Engineer: The target is a bacterial DUF6966 domain-containing protein: MILRETTDILREIELLLESCKVGYAVIPKKYREELEKLSSDDSSGNQSVLSEIKRNMFAGMGSLNDVWISEDNGHVVKDEVSVNKELERLRNKLRQILENY

The starting antibody Fv, numbered sequentially along each chain, is: VH: QVQLVQSGAEVKKPGASVKVSCKASGYTFTSYILSWVRQAPGQGLEWMGWIVPKFGITSYNQKLQGRVTMTTDTSTSTAYMELRSLRSDDTAVYYCARSEYGLYWALKYWGQGTLVTVSS VL: DIVMTQSPDSLAVSLGERATINCKSSQSLFFSPNQKNELTWYQQKPGQPPKLLIYWASTRASGVPDRFSGSGSGTDFTLTISSLQAEDVAVYYCQSTLQLPLTFGQGTKLEIK

Backbone model:
């Protein structure tokens, strides 16, 4: 189900960003919490949150597209290459889920 | 219902290694950060490091870096902490601990502890 | 590393009285992205693992009695037990969750007077 898939990928993005103390983590956390509060029979609320995710997290400057994990950005990270590769994978997966919606 | 069950107590000689296990149940193992914390007898708590099982990301306390390795086996929902080149001041109770949902770095659930004694 | 310093090292308080434990950090624990102070309190009873009491300086973890409260911001934090019970005999630890390594205060031993 698209709602469960979106919630799961937001949780993974949240976990990755939080493990590196990336401030942007508050955004996937917010949307995950909003989706978890909705029941499967509140389709208008679900569609509103999904539309907001598409608009806000895949916008230009300041969105998920802008996030890069590095010590230079004040993040807690040891292997920047590996962590950013995983972030790119998760970002693409979320984008694809929402595009098919 | 969240449980962290650790392996039993161990007695080791200086220079040996120890590997402590932590079997998790009652939650989705890959969705949380697991920390290892130790406590020498009569002393305070010392964070040793953590692992993010989903991504294989580890971070170790630099005081222990080079001697500690943390791994997981996701098929058995089990975490491992190995401490090498043991010294007598490594005598401690070793805990695994999991974050609370949404509190990533705070430690809500704790294993029962594993006493490791290092003596000649 | 962030140094966490607790005071006092030990205290004795009569049943039903107020107990106050202080924690000072070597730098501010405020994390502006979430607007929270990344300060956590634990209780450890003899022979048991630590138990999470308070997170974000003042938010009580679920299942923790109302008599436990946390306050403070920046570098100065307080744990208060409003009416001490016999089961509150423990060592209490503050912890920074702002950065790695995670660091604990040295602990404060609480006894019944």
């Amino acid at each position: 189900m698209i709602l469960r898939e979106t919630t799961d990928i937001l949780r993974e993005i949240e976990l990755l960003l939080e493990s590196c103390k990336v401030g942007y983590a508050v955004i996937p956390k917010k949307y995950r919490e909003e989706l978890e509060k909705l029941s499967s029979d509140d389709s208008s609320g679900n569609q509103s949150v999904l539309s907001e995710i598409k608009r806000n997290m895949f916008a230009g400057m300041g969105s998920l597209n802008d996030v890069w994990i590095s010590e230079d950005n004040g993040h807690v990270v040891k292997d920047e290459v590996s962590v950013n590769k995983e972030l790119e994978r998760l970002r693409n997966k979320l984008r694809q889920i929402l595009e098919n919606y | 219902q969240v449980q962290l069950v650790q392996s039993g107590a161990e007695v080791k000689k200086p220079g040996a290694s120890v590997k402590v296990s932590c079997k998790a149940s009652g939650y989705t193992f890959t969705s949380y950060i697991l920390s290892w914390v130790r406590q020498a007898p009569g002393q305070g708590l010392e964070w040793m490091g953590w692992i993010v099982p989903k991504f294989g990301i580890t971070s170790y306390n630099q005081k222990l870096q080079g001697r500690v390795t943390m791994t997981t086996d996701t098929s058995t929902s089990t975490a491992y902490m190995e401490l090498r080149s043991l010294r007598s001041d490594d005598t401690a109770v070793y805990y695994c601990a999991r974050s609370e949902y949404g509190l990533y770095w705070a430690l809500k659930y704790w294993g029962q502890g594993t006493l490791v004694t290092v003596s000649s | 590393d962030i140094v966490m310093t607790q005071s006092p090292d030990s205290l004795a308080v009569s049943l039903g009285e107020r107990a106050t434990i202080n924690c000072k950090s070597s730098q501010s624990l405020f994390f502006s992205p979430n607007q929270k102070n990344e300060l956590t309190w634990y209780q450890q009873k003899p022979g048991q693992p630590p138990k999470l009491l308070i997170y974000w300086a003042s938010t009580r973890a679920s299942g923790v009695p109302d008599r436990f409260s946390g306050s403070g911001s920046g570098t100065d934090f307080t744990l208060t037990i409003s009416s001490l019970q016999a089961e509150d005999v423990a060592v209490y630890y503050c912890q920074s969750t702002l950065q790695l390594p995670l660091t604990f205060g040295q602990g404060t031993k609480l006894e019944i007077k």

Analyst: All structures and binding effects here are computed, not measured.

Engineer: Is heavy-chain F55Y predicted to be deleterious to binding?

Analyst: Yes, severely. In CDR-H2, F55 nestles against target L15, L16, E86 and L90. Tyrosine adds only a hydroxyl, but burying a polar group among leucines may be costly. The mutant has no reliable modelled pose, so that remains an inference.

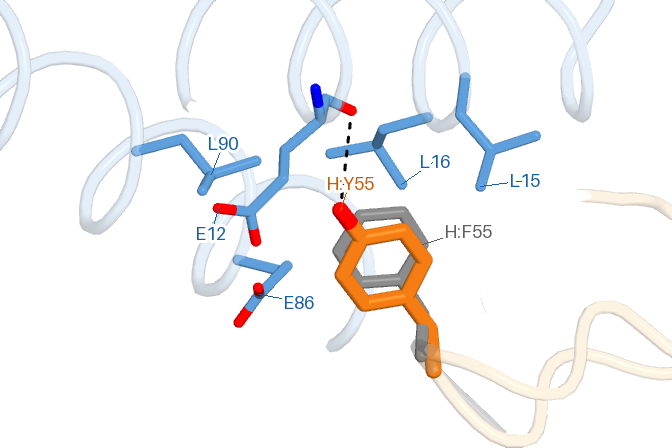
Heavy-chain F55Y, with the old side chain gray, the new one orange, and target E12, L15, L16, E86 and L90 blue. The close-ups each come from a single predicted structure, whose polar contacts are dashed; some don't hold up in repeat predictions, and the text doesn't count them.

Engineer: Is modelled binding impaired by heavy-chain F55Y together with light-chain L98I?

Analyst: Yes, greatly impaired. Light-chain L98, in CDR-L3, only grazes target K21, and the mutant cannot be placed with confidence. F55Y does comparable damage alone, so all we learn about L98I is that it offers no rescue.

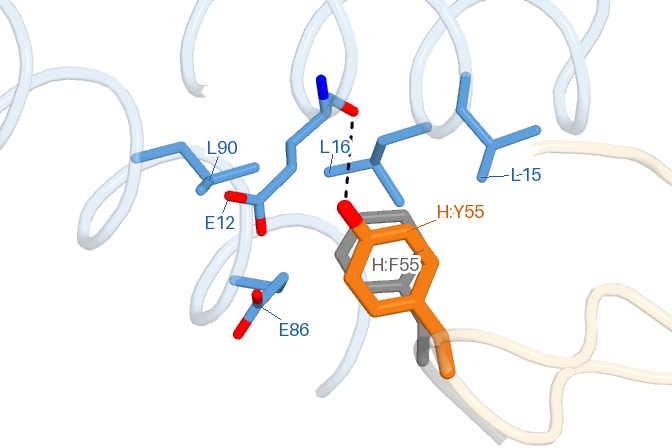
Heavy-chain F55Y beside target E12, L15, L16, E86 and L90.

Engineer: Is the heavy-chain F55M mutant expected to be a weaker or stronger partner for the target?

Analyst: Much weaker, by prediction, and its pose is uncertain. Methionine is hydrophobic but flexible, and lacks a flat ring. That suggests the patch around target L15, L16 and L90 needs a particular shape as well as a nonpolar surface.

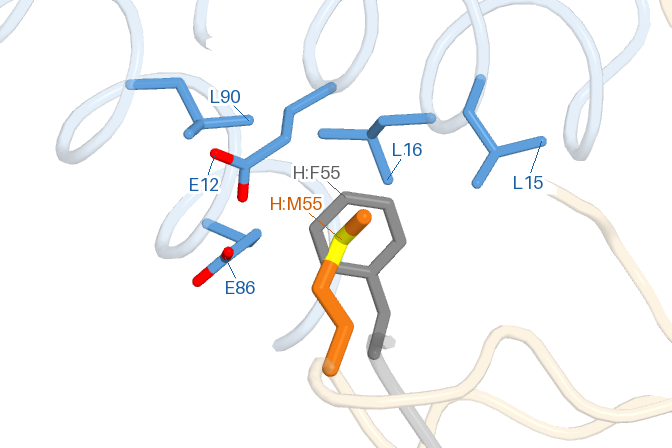
Heavy-chain F55M beside target E12, L15, L16, E86 and L90.

Engineer: If we swap in light-chain F31Y, does the modelled binder hold onto the target any differently?

Analyst: Yes, it is predicted to hold on better. This CDR-L1 residue rests against target K21 with either ring, so the hydroxyl is accommodated, though the contacts don't explain the gain. This mutant becomes the current lead.

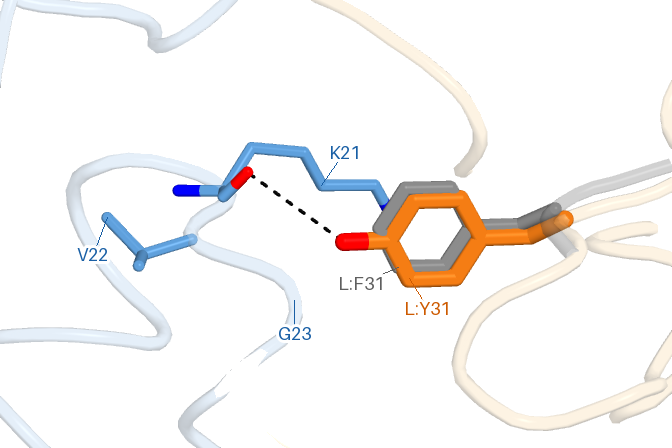
Light-chain F31Y with target K21, V22 and G23.

Engineer: For predicted binding, is heavy-chain F55N an upgrade or a downgrade?

Analyst: A steep downgrade, with no dependable pose. Asparagine is small and polar, and probably cannot cover the target leucines as phenylalanine does. Taken with tyrosine and methionine, it points to a need for a wholly nonpolar aromatic ring.

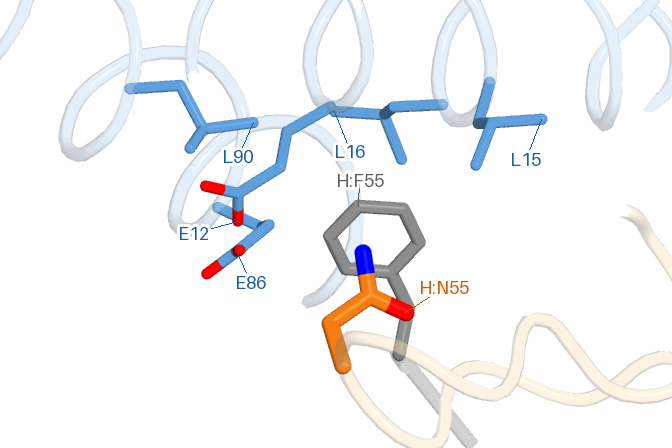
Heavy-chain F55N beside target E12, L15, L16, E86 and L90.

Engineer: Is light-chain P33Y deleterious to computed binding?

Analyst: Yes, deleterious. Both proline and tyrosine at this CDR-L1 position lie against target G23, but the mutant loses the salt bridge from light-chain E38 to target K21. Replacing a rigid proline with a bulky ring may shift the loop.

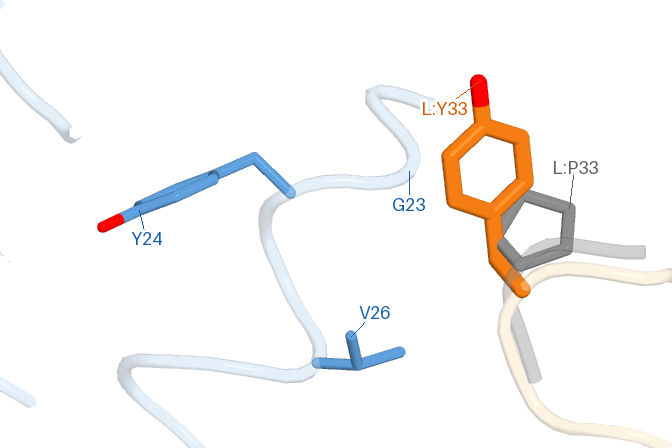
Light-chain P33Y with target G23, Y24 and V26.

Engineer: Is predicted binding impaired by heavy-chain S31L plus light-chain L100P?

Analyst: Not at all; it's enhanced. In CDR-H1, S31 only brushes target R11 and L15, whereas L31 hydrogen-bonds to R11 through the backbone. In CDR-L3, proline keeps leucine's contact with target V76.

Elsewhere, heavy-chain Y104 gains a hydrogen bond to target R11 as heavy-chain Y101 loses one. Heavy-chain W105 trades a hydrogen bond to the target E18 backbone for packing against target S19, and light-chain Y31 eases off target K21. This comparison cannot credit either mutation separately, and both enter the current lead.

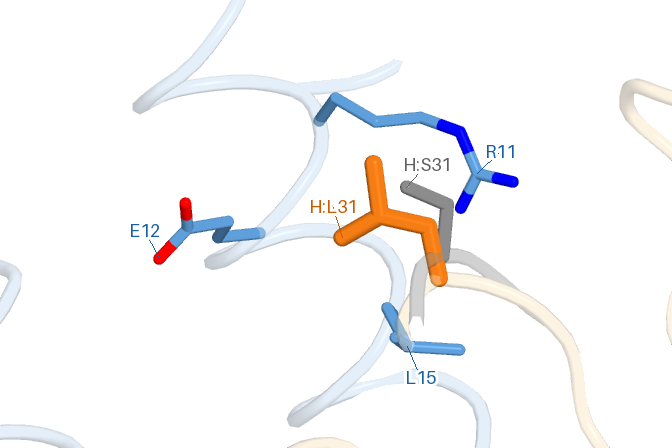
Heavy-chain S31L with target R11, E12 and L15.

Engineer: Should heavy-chain Y104R with light-chain L98I make a weaker or stronger predicted partner?

Analyst: Far weaker, it appears. In CDR-H3, Y104 hydrogen-bonds to target R11 and E14 and lies along E14, L15 and E18. Light-chain L98 now has a backbone hydrogen bond to target K21. Arginine could suit the glutamates, but it gives up the ring and brings positive charge near target R11. Without a trustworthy pose, and with two mutations at once, the cause stays uncertain.

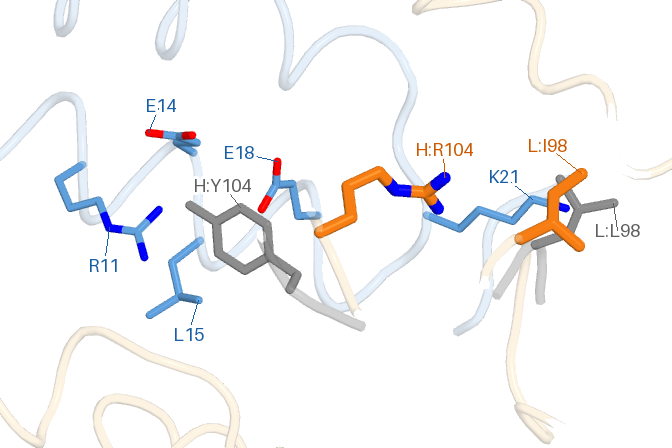
Heavy-chain Y104R and light-chain L98I with target R11, E14, L15, E18 and K21.

Engineer: If we swap in heavy-chain T30I and Y32L, does the predicted hold change?

Analyst: Yes, the binder loses much of its modelled hold. These CDR-H1 residues make only glancing contacts, T30 with target L15 and Y32 with target R11, and the mutant has no credible pose. Such light contacts don't explain the loss; one or both residues may support the loop's shape.

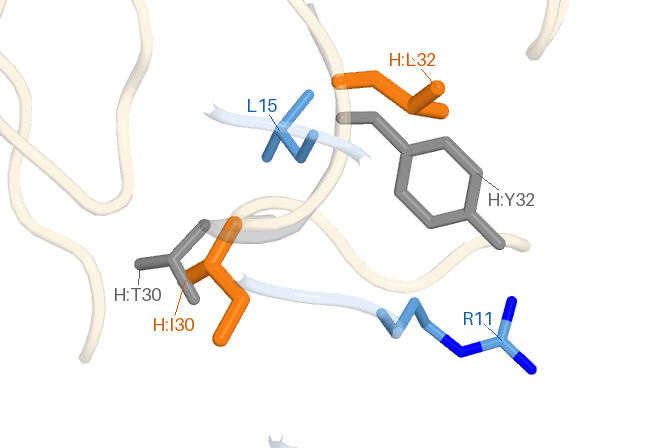
Heavy-chain T30I and Y32L with target R11 and L15.

Engineer: For computed binding, is the heavy-chain reversion L31S an upgrade or a downgrade?

Analyst: An upgrade. Serine keeps the backbone hydrogen bond to target R11, which evidently needs no leucine. A small polar side chain may suit this charged neighbourhood better, though the contacts show no difference. The current lead now takes serine back and retains light-chain F31Y and L100P. That isolates L100P as helpful, perhaps because proline stiffens CDR-L3 against target V76.

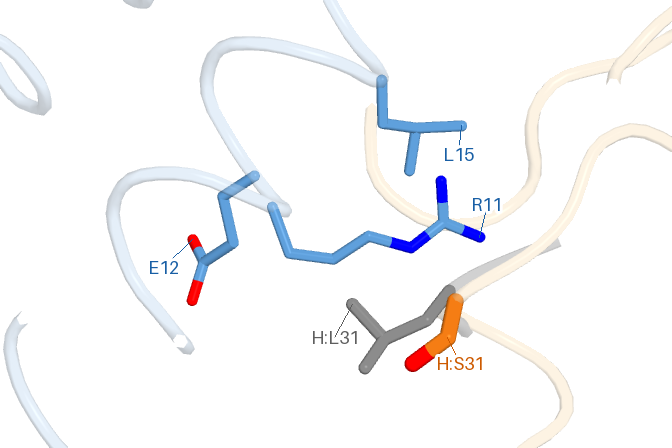
Heavy-chain L31S with target R11, E12 and L15.

Engineer: Is combining heavy-chain Y101H and Y104N expected to be deleterious to binding?

Analyst: Yes, highly deleterious. In CDR-H3, Y101 sits against target R11, R32 and E36 and hydrogen-bonds to the latter two. Histidine keeps the R11 packing and R32 bond but loses E36. Asparagine at heavy-chain 104 merely skims target E18, giving up tyrosine's packing and hydrogen bonds.

Backbone hydrogen bonds from heavy-chain G102 to target K29 and light-chain T97 to target K21 also go, although light-chain Y31 regains its K21 packing. The smaller side chains probably cannot span this helical surface, but their shares of the loss aren't separable.

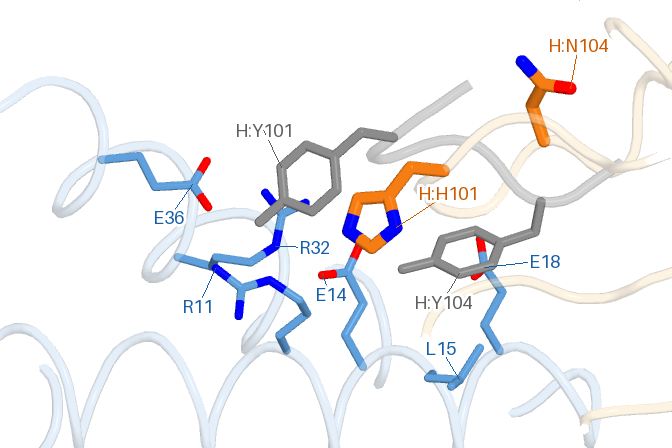
Heavy-chain Y101H and Y104N with target R11, E14, L15, E18, R32 and E36.

Engineer: Is modelled binding impaired by heavy-chain Y104F?

Analyst: Yes, badly impaired. Removing the hydroxyl eliminates the hydrogen bonds to target R11 and E14. The ring also stops packing against R11, E14 and L15, keeping only E18. Contacts gained elsewhere with target S19 and K21 don't compensate. The hydroxyl seems to anchor the ring, which fits the losses in the arginine and asparagine mutants too: only tyrosine supplies both features.

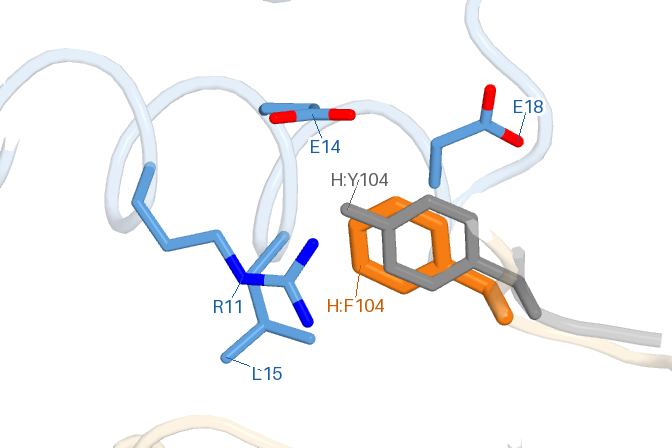
Heavy-chain Y104F with target R11, E14, L15 and E18.

Engineer: Is the heavy-chain Y101L mutant predicted to be a weaker or stronger partner?

Analyst: Much weaker, it appears. Leucine still touches target R32, but cannot hydrogen-bond through its side chain and loses the packing with R11 and E36. Hydrogen bonds from heavy-chain S31 and Y104 to target R11 also disappear, as does the one from heavy-chain G102 to target K29. Tyrosine probably helps position its neighbours as well as making its own contacts.

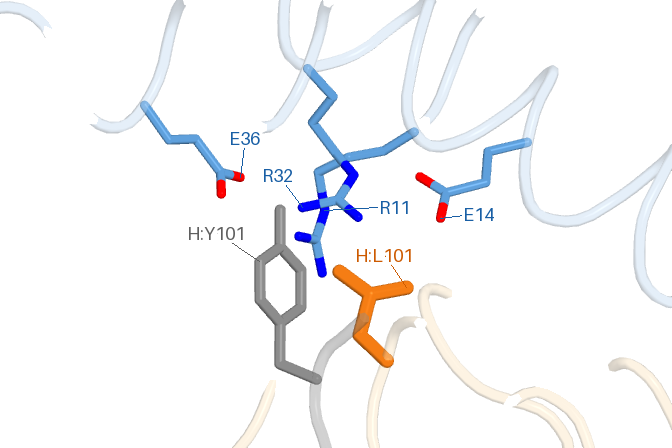
Heavy-chain Y101L with target R11, E14, R32 and E36.

Engineer: With heavy-chain G102D and light-chain P33Y swapped in, does the modelled binder hold on any differently?

Analyst: Yes, its predicted hold loosens. Aspartate keeps glycine's backbone hydrogen bond to target K29 and adds salt bridges with K29 and R32, but also sits near the negative target residues E14 and E33. Heavy-chain Y101 loses its hydrogen bond to target R32 and its packing with E36, while gaining a backbone bond to R11.

Light-chain Y33 meets target G23, as proline does. Repulsion may offset the new salt bridges, but P33Y is unfavorable alone, so G102D cannot be assigned the blame.

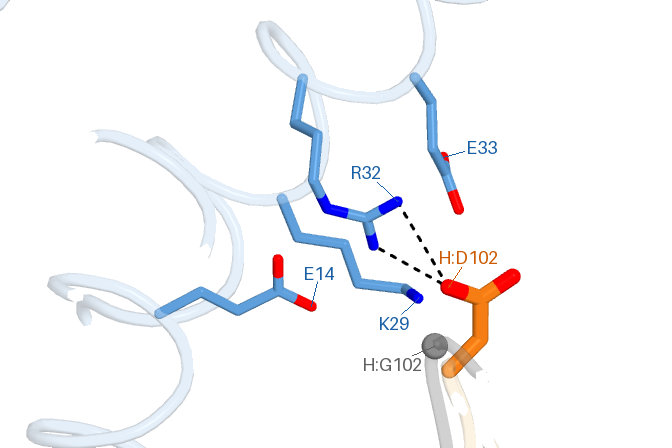
Heavy-chain G102D with target E14, K29, R32 and E33.

Engineer: For predicted binding, is heavy-chain I33L an upgrade or a downgrade?

Analyst: A large downgrade. In CDR-H1, I33 fits against target L15 and S19, while leucine scarcely reaches L15. Heavy-chain W105 also loses a hydrogen bond to target E18, though light-chain L98 gains a backbone bond to target K21. The two side chains are the same size, so the position of the branch probably matters.

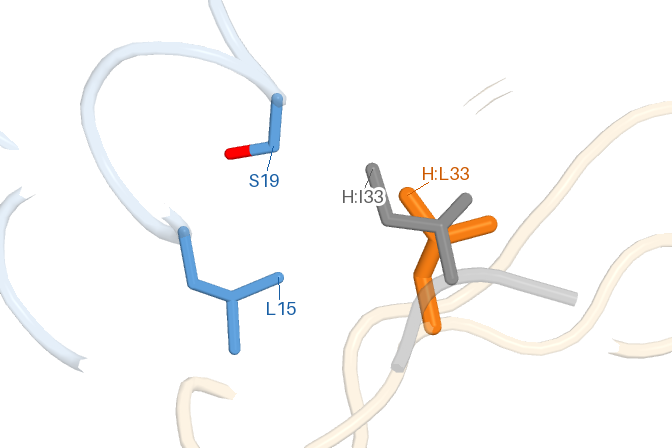
Heavy-chain I33L with target L15 and S19.

Engineer: Is heavy-chain I33L paired with light-chain Y31W deleterious to computed binding?

Analyst: Yes, strongly. Tryptophan settles against target K21, V22 and G23, which tyrosine only brushes, but heavy-chain L33 again makes little contact with target L15. The broader light-chain contact doesn't rescue I33L, and the effect of Y31W alone is unknown.

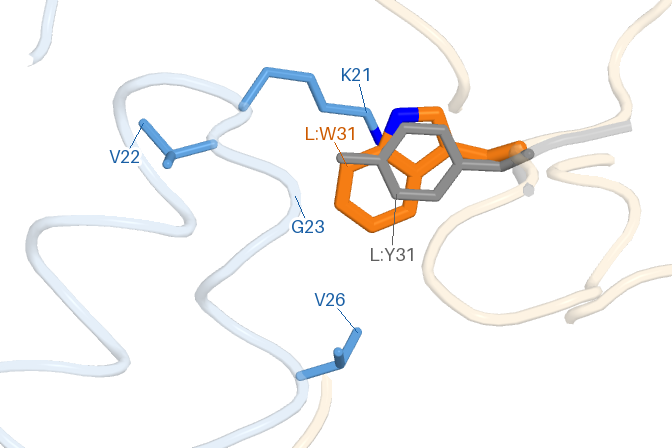
Light-chain Y31W with target K21, V22, G23 and V26.

Engineer: Is binding expected to be impaired by heavy-chain I57M?

Analyst: Yes, impaired. In CDR-H2, isoleucine leans on target V83, whereas methionine contacts target S19 instead. Again heavy-chain W105 loses its bond to target E18 and light-chain L98 gains one to target K21. The stiffer, branched isoleucine may be better at maintaining the hydrophobic contact with V83.

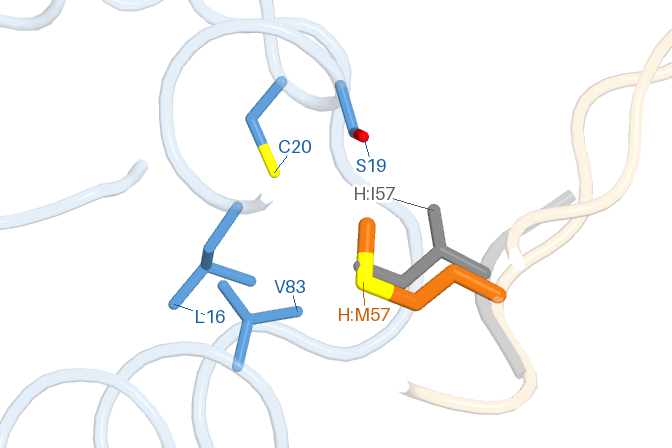
Heavy-chain I57M with target L16, S19, C20 and V83.

Engineer: Is the heavy-chain W105K mutant a weaker or stronger partner in the predictions?

Analyst: Far weaker, it appears. In CDR-H3, W105 hydrogen-bonds to target E18 and presses against S19 and K21. Lysine lacks that broad ring and might be repelled by target K21, though no reliable pose supports either explanation.

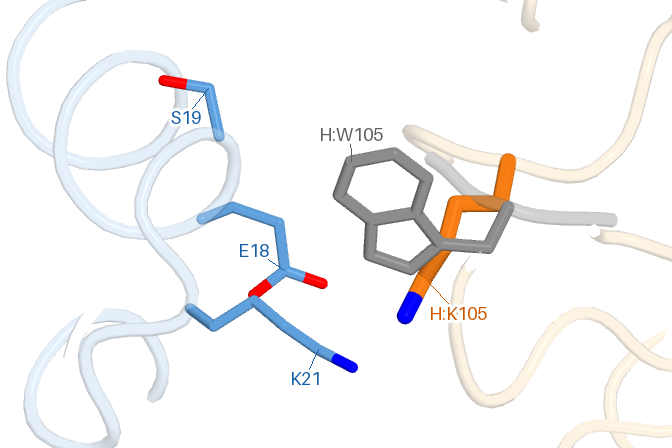
Heavy-chain W105K with target E18, S19 and K21.

Engineer: Which design comes out best overall?

Analyst: The one carrying light-chain F31Y and L100P, with the starting heavy chain. Its predicted binding is far better than the starting design's, and its interface is modelled with confidence. Its sequence is: VH: QVQLVQSGAEVKKPGASVKVSCKASGYTFTSYILSWVRQAPGQGLEWMGWIVPKFGITSYNQKLQGRVTMTTDTSTSTAYMELRSLRSDDTAVYYCARSEYGLYWALKYWGQGTLVTVSS VL: DIVMTQSPDSLAVSLGERATINCKSSQSLFYSPNQKNELTWYQQKPGQPPKLLIYWASTRASGVPDRFSGSGSGTDFTLTISSLQAEDVAVYYCQSTLQPPLTFGQGTKLEIK

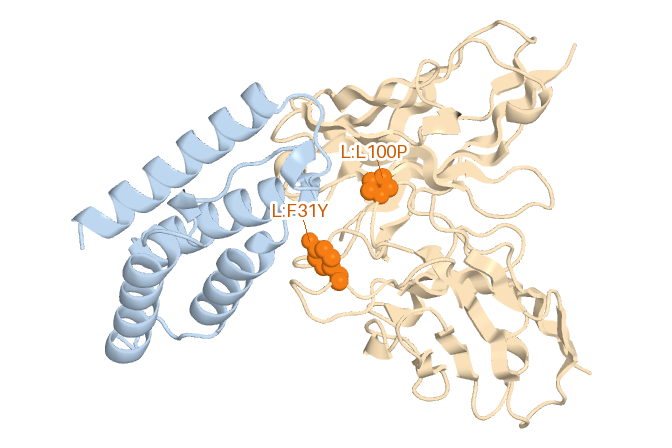
The whole final complex, with the target pale blue, the binder pale orange, and the side chains of light-chain F31Y and L100P as orange spheres.

Engineer: What does this target want from a binder?

Analyst: The predictions favor an interface carried by heavy-chain aromatics. Position 55 needs phenylalanine's nonpolar ring against target L15, L16 and L90. Heavy-chain 101 and 104 suit tyrosine, which both packs and hydrogen-bonds among target R11, E14, R32 and E36, and heavy-chain 105 suits tryptophan across target E18, S19 and K21. Isoleucine is preferred at heavy-chain 33, against target L15 and S19, and at heavy-chain 57, against target V83.

In the light chain, they favor tyrosine at 31, proline at 33 beside target G23, and proline at 100 beside target V76. They argue against shrinking or charging the heavy-chain aromatics, and against replacing heavy-chain T30 and Y32 together. Even conservative mutations call for care: in the heavy chain, adding a hydroxyl at 55, removing one at 104 or moving a branch at 33 each sharply weakens predicted binding.